# Redesigning a helical minibinder against arsenate reductase

The target is arsenate reductase from Thermoanaerobacteraceae, an enzyme that reduces arsenate to arsenite. The chain modeled here may be only one domain of it.

Target sequence: MKVLFVCTGNSCRSPMAEGLFNDKAKAFGKDFEAKSAGVFAPEGFPASQEAIEVLKQDYNIDISNHRSKSLRRQDLEEADLILAMSNSHKQSILSKYPEYSHKVFTIKEFVGLQGEVEDPYGMPIEVYRQTARELDNLISKIITKISEGREKR

The starting design was a 76-residue minibinder. A short loop leads into helix 1, and a second turn connects that to helix 2.

Starting binder sequence: QRESRMSERDQRKLLREMIRYFDRMEHAVRRLPPGQRRMAMRQLREYVKFARPYAEYNPELRRKYKEAQRLLRELQ

Co-folded model of the target and the binder:
Amino acid sequence: MKVLFVCTGNSCRSPMAEGLFNDKAKAFGKDFEAKSAGVFAPEGFPASQEAIEVLKQDYNIDISNHRSKSLRRQDLEEADLILAMSNSHKQSILSKYPEYSHKVFTIKEFVGLQGEVEDPYGMPIEVYRQTARELDNLISKIITKISEGREKR
Amino acid sequence: QRESRMSERDQRKLLREMIRYFDRMEHAVRRLPPGQRRMAMRQLREYVKFARPYAEYNPELRRKYKEAQRLLRELQ
């Protein structure tokens, strides 16, 4: 099971989601993996320092090796599930690649919730910490949902 | 194959996020001394490349795009 998290710059929200997902997936037996990309991202830049610090301090997860990636058609094709941080990201994907609409959701709608994961860029580290907690809770629900779907098959 | 149309609200939100990343990179390039700005200038060059198709149709992003190009020429 391959999951792709998408935000704008691939420097804050989606790298944190990738790190949190992959950490939890180890606990569930390694059938799941995540990657991340941005709809408007240059290649090869680190995640924001605040994102790196929050994941290390609060979750003991090291994303310091993360390098930003621009979203490409092959990323959408290879992923089994694509989770955008906002409706704007979802619609940006679908406007360019409508053929993948069956596997593209916002992260919150996938787990039956309303709203979006807000961009923490330019805010104090406590806002990044709040974002990470929100992502951590959502990712637990995602892993539960995809695990239940696999058991029925 | 026909592209789906984004709502005006979704377009404005994505545009705001693009502009915020431009501002971050321009701010870093302007604040850092010459010996320390290489990464920030590389980031800004990549954003200029990715912004080009959007800048043709959005005046605020076009202004940021042109400012970034000018800054990169002055500091190269």

The model did not settle on a placement for this design, so there were no starting contacts to describe. Each variant below was compared with the reference, meaning the best design so far. Structures and effects on binding alike are computed, not measured, and whether any of these proteins binds is unknown.

## Q43L, E46S and F50L

The modeled complex suggests that Q43L, E46S and F50L, made together, tightened binding to the target by a large margin over the starting design. All three positions are on helix 2. With the changes in place the binder had a defined pose: L43 packed on the target's P42 and F45, S46 sat against P42, and L50 covered F40, A41 and P42. This stretch of the target is largely nonpolar, so leucine probably suits it better than the polar glutamine did at 43. The three effects cannot be separated. This variant became the reference.

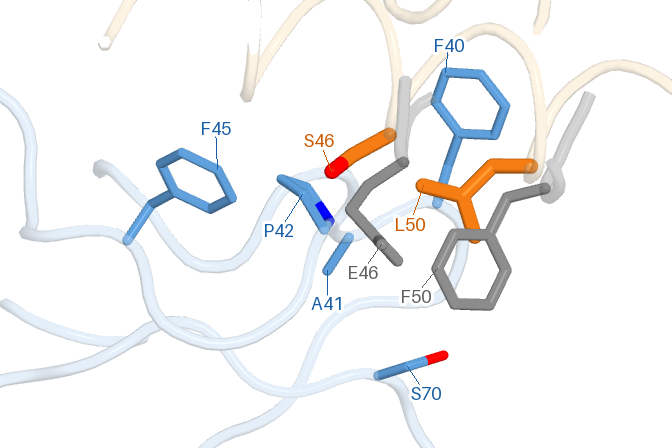
Close-up of F50L and E46S near the target's F40, A41, P42, F45 and S70, with the old side chains gray, the new ones orange and the target's residues blue. Here and below, any dashes link polar atoms that lie close in one sampled model; the description keeps to bonds found in a majority of the models.

## K13L, R20H, Y21W and M39S

If K13L, R20H, Y21W and M39S were introduced together, binding was predicted to weaken greatly. In the reference, three of these residues worked along helix 1: K13 formed salt bridges with the target's E116 and E118, R20 formed one with D119, and Y21 packed on T8, G9 and Y121 while hydrogen bonding to D119. On helix 2, M39 packed on F45. The variant had no settled pose, so its new contacts are unknown. Losing positive charge opposite acidic residues may have contributed, but no single change can be blamed. The reference stayed as it was.

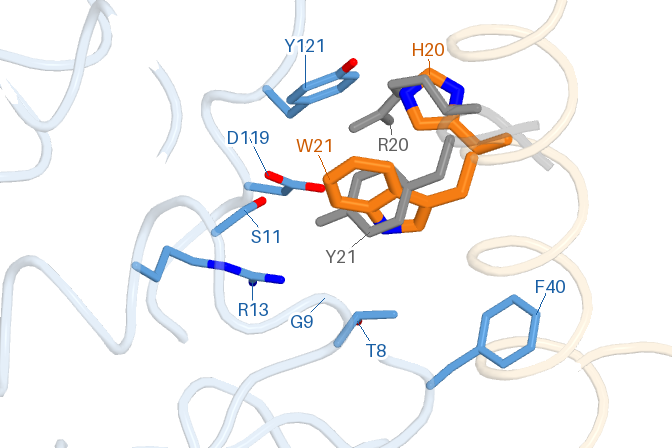
Close-up of Y21W and R20H with the target's T8, G9, S11, R13, F40, D119 and Y121.

## Y47V

As for Y47V, a single change on helix 2, the binder ended up binding worse in the prediction. Y47 had packed on the target's F40 and P42, and V47 made no lasting contact with the target. Valine is smaller and has no aromatic ring, which probably left that surface uncovered. The binder's R24 and M25 picked up contacts with the target's S48 and P42, while L14 lost its contact with T8. The reference kept Y47.

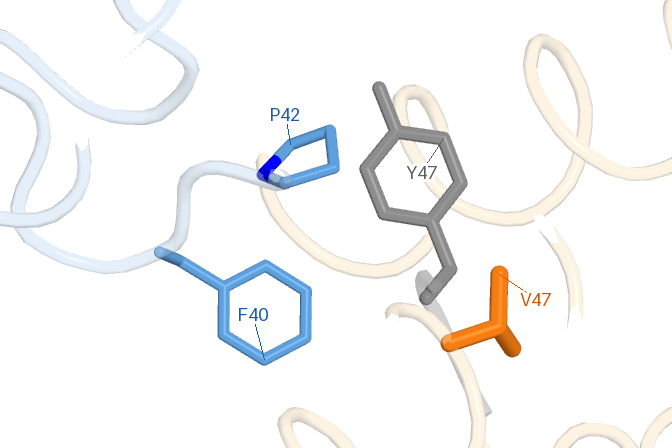
Close-up of Y47V with the target's F40 and P42.

## M6N, Q11H and Y21F

The way I see it, M6N, Q11H and Y21F were together a loss for predicted binding. M6, in the loop before helix 1, had packed on the target's S88 and Q91, and N6 held neither. Position 11 had no steady contact before or after. F21 kept G9 but gave up T8, Y121 and the hydrogen bond to D119, turning to P42 and F45 instead. Phenylalanine has no hydroxyl, so that hydrogen bond could not survive. The whole pose shifted, bringing new hydrogen bonds from E17 to H89 and from S46 to the backbone of the target's E43. The shares of M6N and Y21F remain unresolved, and the reference was unchanged.

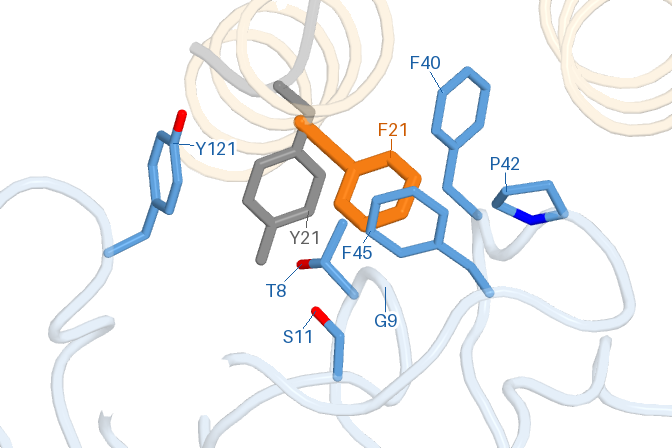
Close-up of Y21F with the target's T8, G9, S11, F40, P42, F45 and Y121.

## L14E, E17W, M18F and Y21F

The modeled complex suggests that L14E, E17W, M18F and Y21F, versus the reference, greatly loosened binding to the target. All four lie on helix 1. L14 had packed on T8 and M18 on F40, and Y21 had its contacts with T8, G9, Y121 and D119. E17 had the most varied role: it hydrogen bonded to T8, packed on T8 and D119, and formed a salt bridge with the target's R13, despite the like charge of D119 nearby. Tryptophan cannot replace that salt bridge, a plausible part of the loss. The variant found no dependable pose, and the reference carried on.

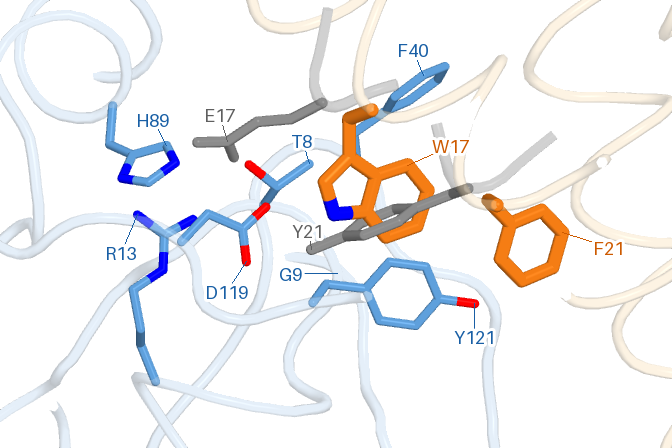
Close-up of E17W and Y21F with the target's T8, G9, R13, F40, H89, D119 and Y121.

## K13E, L14Y, R20Q and F22R

If K13E, L14Y, R20Q and F22R were introduced together, binding was predicted to weaken by a large margin. K13 had bridged to E116 and E118, L14 had packed on T8, R20 had bridged to D119, and F22 had only grazed F40. The modeled pose was lost. Glutamate at 13 would put negative charge where the target is already acidic, which probably hurt, though the other three changes may have mattered as much. The reference did not change.

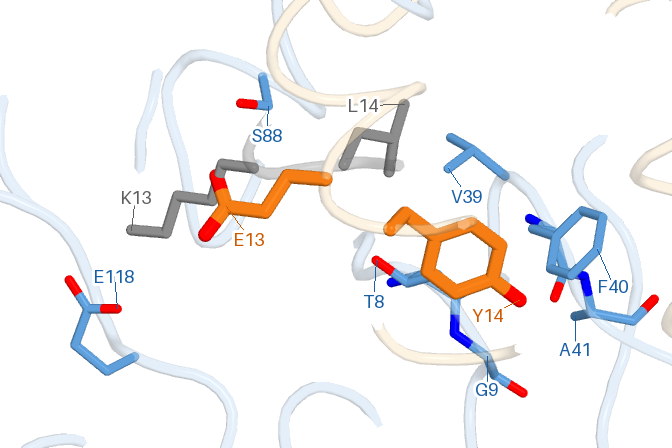
Close-up of L14Y and K13E, laid onto the earlier design's pose, with the target's T8, G9, V39, F40, A41, S88 and E118.

## E17W, R20L and S46H

As for E17W, R20L and S46H, the binder ended up with far worse predicted binding. The first two changes removed charged side chains from helix 1: E17, paired with the target's R13, and R20, paired with D119. The third replaced S46, which had packed on P42 from helix 2. No reliable placement remained. Losing both charge pairs at once is a likely contributor, but the bulkier histidine at 46 cannot be ruled out. The reference was kept.

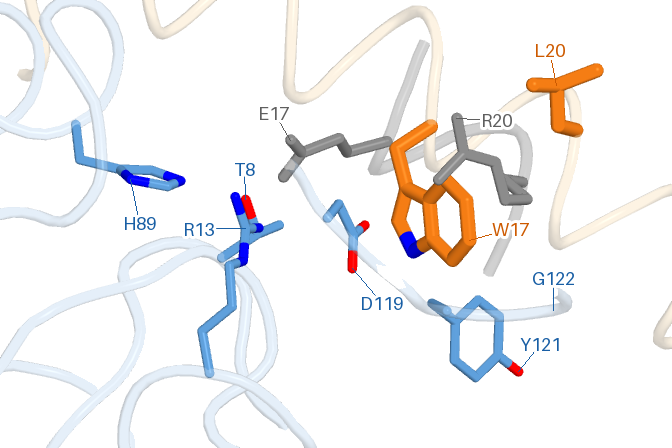
Close-up of E17W and R20L, laid onto the earlier design's pose, with the target's T8, R13, H89, D119, Y121 and G122.

## R5L, E17R, R42K and L43H

The way I see it, R5L, E17R, R42K and L43H together were a large loss for predicted binding. R5 had no steady contact to lose. E17 had its salt bridge with the target's R13, R42 packed on F45, and L43 packed on P42 and F45. Arginine at 17 would set positive charge against positive charge, a probable penalty. With the pose gone, the model cannot show how much the helix 2 changes added. The reference stood.

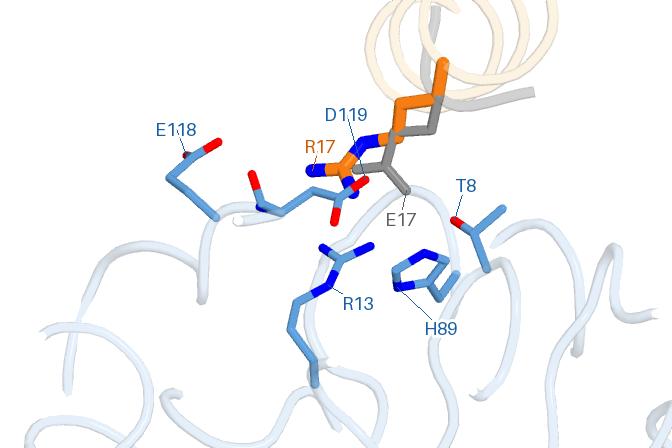
Close-up of E17R, laid onto the earlier design's pose, with the target's T8, R13, H89, E118 and D119.

## Y21H

The modeled complex suggests that Y21H, versus the reference, did not appreciably change binding to the target. H21 kept the hydrogen bond to D119 and the packing on Y121, but lost T8 and G9. The binder's L14 also let go of T8. Histidine is polar and aromatic, as tyrosine is, which may be why it kept the two main contacts. The change was not carried forward.

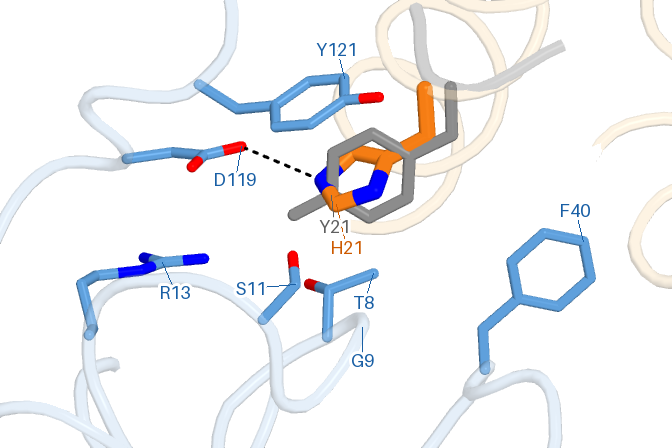
Close-up of Y21H with the target's T8, G9, S11, R13, F40, D119 and Y121.

## E17Q, R42H, Y47F and L50V

If E17Q, R42H, Y47F and L50V were introduced together, binding was predicted to weaken greatly. E17 had paired with the target's R13, R42 had packed on F45, Y47 on F40 and P42, and L50 on F40, A41 and P42. Glutamine is close in size to glutamate but uncharged, so it cannot form the salt bridge. That may be part of the answer, but three helix 2 contacts were altered at the same time and the variant had no settled pose. The reference was retained.

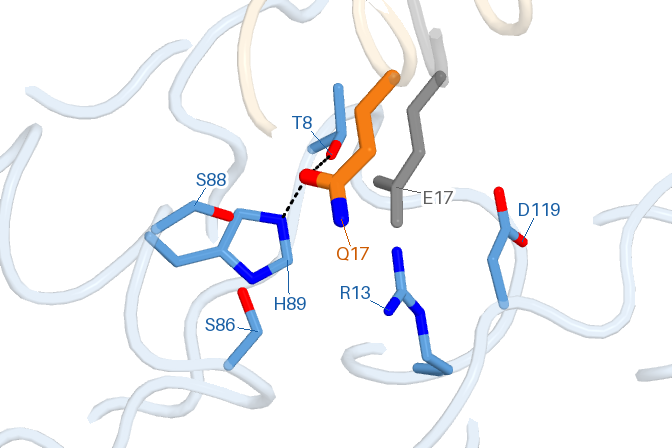
Close-up of E17Q with the target's T8, R13, S86, S88, H89 and D119.

## D10G, K13H, L14V and R24L

As for D10G, K13H, L14V and R24L, the binder ended up binding far worse in the prediction. D10, near the start of helix 1, had hydrogen bonded to the target's N87, packed on N87 and S88, and used its backbone for a hydrogen bond to S88. K13 had bridged to E116 and E118, L14 had packed on T8, and R24 on Y121. Glycine has no side chain with which to keep the N87 contact, a likely cost. The model lost its pose, leaving the individual effects unknown, and the reference was unaltered.

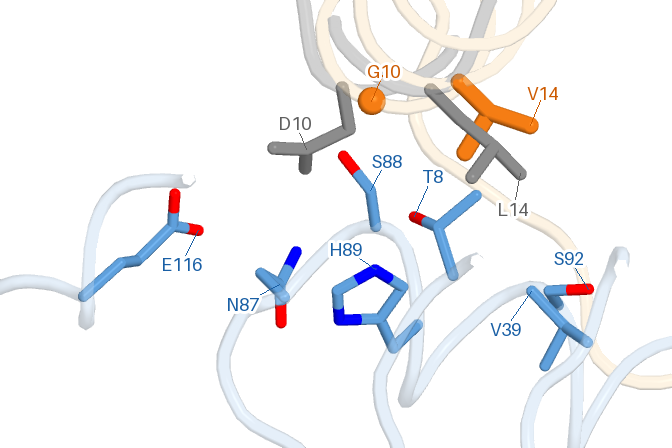
Close-up of L14V and D10G, laid onto the earlier design's pose, with the target's T8, V39, N87, S88, H89, S92 and E116.

## E17W, R24Q and L43E

The way I see it, E17W, R24Q and L43E were together a loss for predicted binding, and a large one. E17 had its salt bridge with R13, R24 packed on Y121, and L43 packed on P42 and F45. Putting a charged glutamate in place of L43, against a proline and a phenylalanine, probably counted against the variant. It had no dependable pose, so the three contributions stay tangled. The reference remained in place.

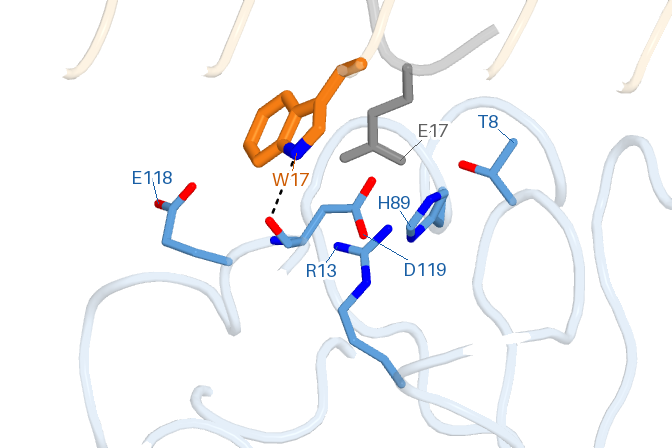
Close-up of E17W with the target's T8, R13, H89, E118 and D119.

## K13Y, L14E, R20T and Y21E

The modeled complex suggests that K13Y, L14E, R20T and Y21E, versus the reference, loosened binding to the target. Here the pose was defined. Y13 packed on S88 instead of bridging to E116 and E118, E14 exchanged its T8 contact for a hydrogen bond to S92, and T20 packed on Y121 rather than pairing with D119. E21 packed on T8, G9 and F40 but sat close to D119, where like charges probably repel. F22 gained F40 and R24 a hydrogen bond to S11, while M6 lost S88 and D10 lost its packing on N87. The reference was kept.

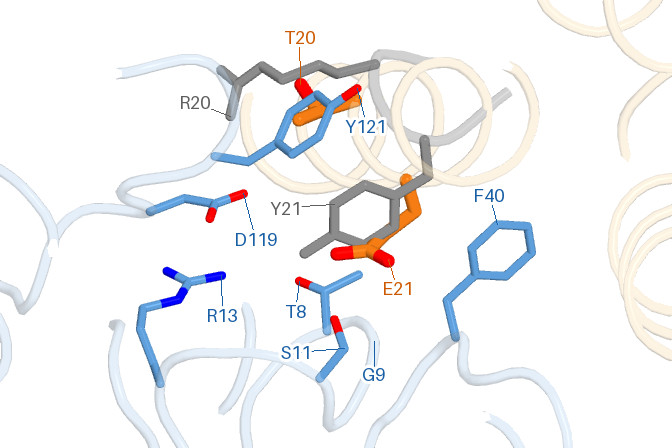
Close-up of Y21E and R20T with the target's T8, G9, S11, R13, F40, D119 and Y121.

## R20I, S46E and L50M

If R20I, S46E and L50M were introduced together, binding was predicted to weaken. I20 packed on Y121 but could not form R20's salt bridge with D119. E46 kept P42 and added F45, and M50 covered the same F40, A41 and P42 as L50 had. The lost charge pair is the clearest difference, but the contacts do not prove it was the cause. The reference was unchanged.

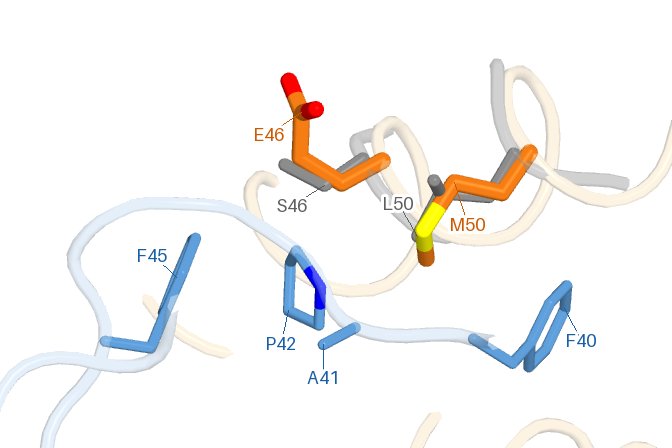
Close-up of L50M and S46E with the target's F40, A41, P42 and F45.

## M25A

As for M25A, a single change on helix 1, the binder ended up binding better in the prediction. M25 had made only marginal contact with the target's Y121, and A25 made none. Elsewhere, L14 gained packing on V39 and Y21 on D119. The smaller side chain may have let its neighbors settle more closely, though these contacts explain the gain only in part. M25A was carried forward in the new reference.

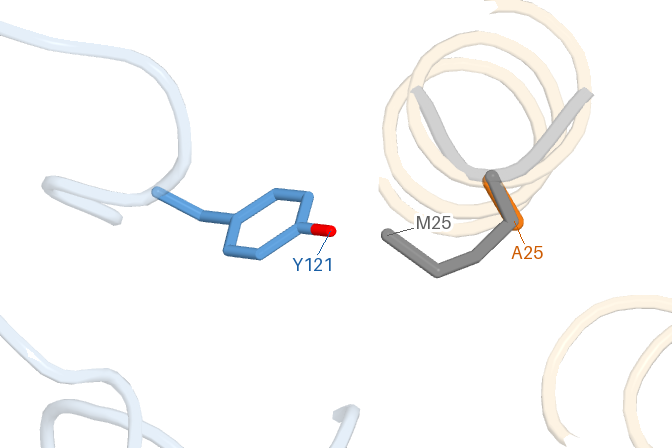
Close-up of M25A with the target's Y121.

## Y21H, tried with A25

The way I see it, Y21H was again a non-event for predicted binding, this time in the reference containing A25. H21 kept its hydrogen bond to D119 and its packing on Y121, and gave up packing on T8, G9 and D119. E17 gained a hydrogen bond to H89, which may have offset some of that loss. Y21 stayed in the reference.

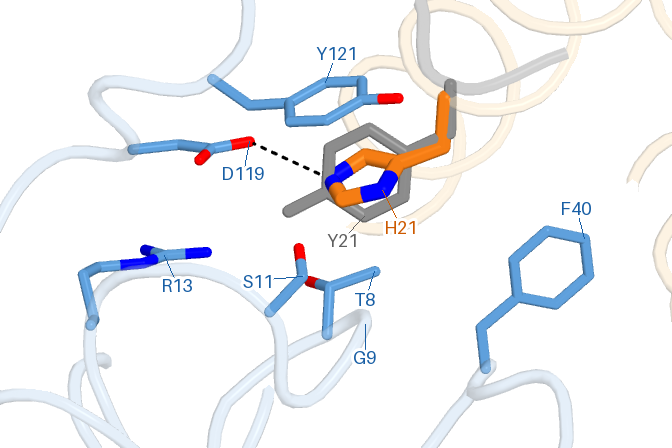
Close-up of Y21H with the target's T8, G9, S11, R13, F40, D119 and Y121.

## K13S

The modeled complex suggests that K13S, versus the reference, left binding to the target about the same. K13's salt bridges with E116 and E118 disappeared, and S13 only brushed S88. The backbone hydrogen bond from D10 to S88 went too. Serine is too short and uncharged to replace the lysine, so those salt bridges probably contributed little to the prediction. K13 was kept.

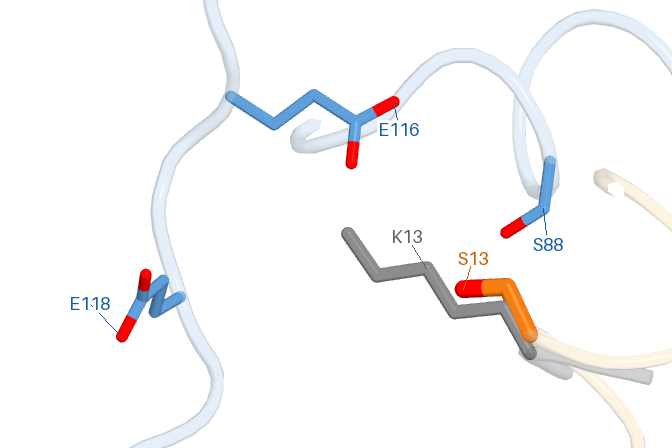
Close-up of K13S with the target's S88, E116 and E118.

## R5Y, D10E, M39N and A51E

If R5Y, D10E, M39N and A51E were introduced together, binding was predicted to weaken greatly, although the pose stayed defined. Y5 touched Q91 as lightly as R5 had. E10 kept the contacts with N87 and S88 and even added hydrogen bonds to S88. The visible losses were on helix 2, where N39 hardly reached F45 and E51 dropped A51's packing on F40. Polar and charged groups are probably a poor match for those phenylalanines. Y21 also lost its packing on D119. The reference stayed put.

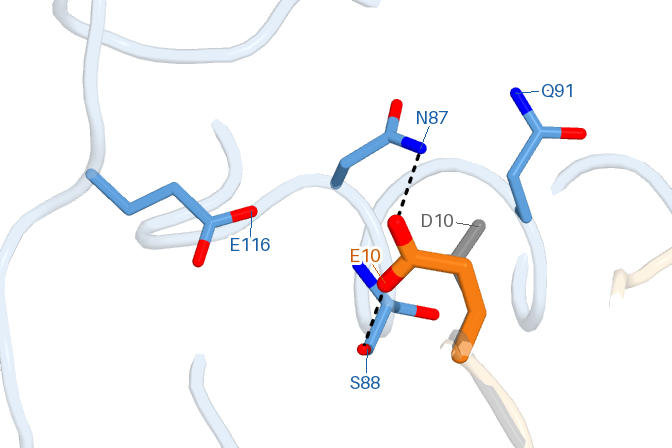
Close-up of D10E with the target's N87, S88, Q91 and E116.

## K13S, R20Q, Y21H and R24G

As for K13S, R20Q, Y21H and R24G, the binder ended up binding better than the reference in the prediction. The contacts do not explain why, since most became lighter. S13 merely brushed S88, Q20 touched D119 and Y121 weakly, and G24 barely met Y121, where R24 had packed on Y121 and G122. H21 kept D119 and Y121, E17 gained H89, and L14 lost V39. K13S and Y21H had each been neutral alone, so the gain may come from R20Q, R24G or the combination. All four changes were adopted.

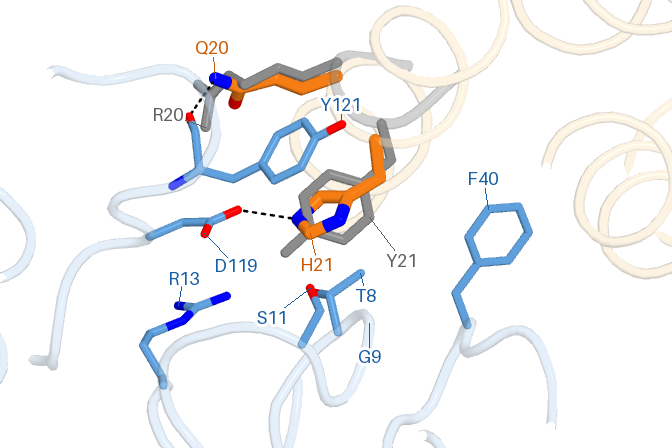
Close-up of Y21H and R20Q with the target's T8, G9, S11, R13, F40, D119 and Y121.

## The best design

That last variant was the best overall, with predicted binding far better than the starting design's and a well-defined pose. It carries Q43L, E46S, F50L, M25A, K13S, R20Q, Y21H and R24G.

Final binder sequence: QRESRMSERDQRSLLREMIQHFDGAEHAVRRLPPGQRRMAMRLLRSYVKLARPYAEYNPELRRKYKEAQRLLRELQ

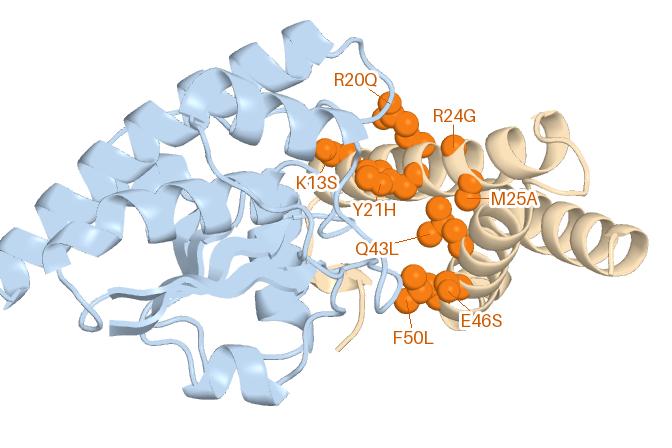
The whole final complex, with the target in pale blue, the binder in pale orange, and the side chains that differ from the start as orange spheres.

## What this target wants from a binder

The predictions favor a mostly nonpolar helix 2 laid against the target's F40, A41, P42 and F45. Leucine at 43 and 50, methionine at 39, a small residue at 46 and alanine at 51 make up that face, with Y54 also on F40. Y47 has the clearest support, because valine alone weakened predicted binding there. Polar or charged replacements at 39, 43 and 51 appeared only in losing groups, so avoiding them is sensible but not proven residue by residue.

On helix 1, the predictions favor keeping E17, which meets the target's T8, R13 and H89. Tryptophan, arginine and glutamine there all came with large losses, though always alongside other changes. D10 is also worth keeping for N87 and S88, as is M6 for S88, Q91 and S92, with the same doubt.

Position 21 needs a side chain that can hydrogen bond to D119 and pack on Y121. Tyrosine and histidine served about equally well, while phenylalanine, tryptophan and glutamate appeared only in losing groups. Position 13 tolerated serine, so its salt bridges seem dispensable. Position 25 favored alanine over methionine.

Positions 20 and 24 are less certain. Glutamine at 20 appeared in one losing group and in the best design, and glycine at 24 only in the best design. Testing R20Q and R24G singly would show whether either accounts for the last gain.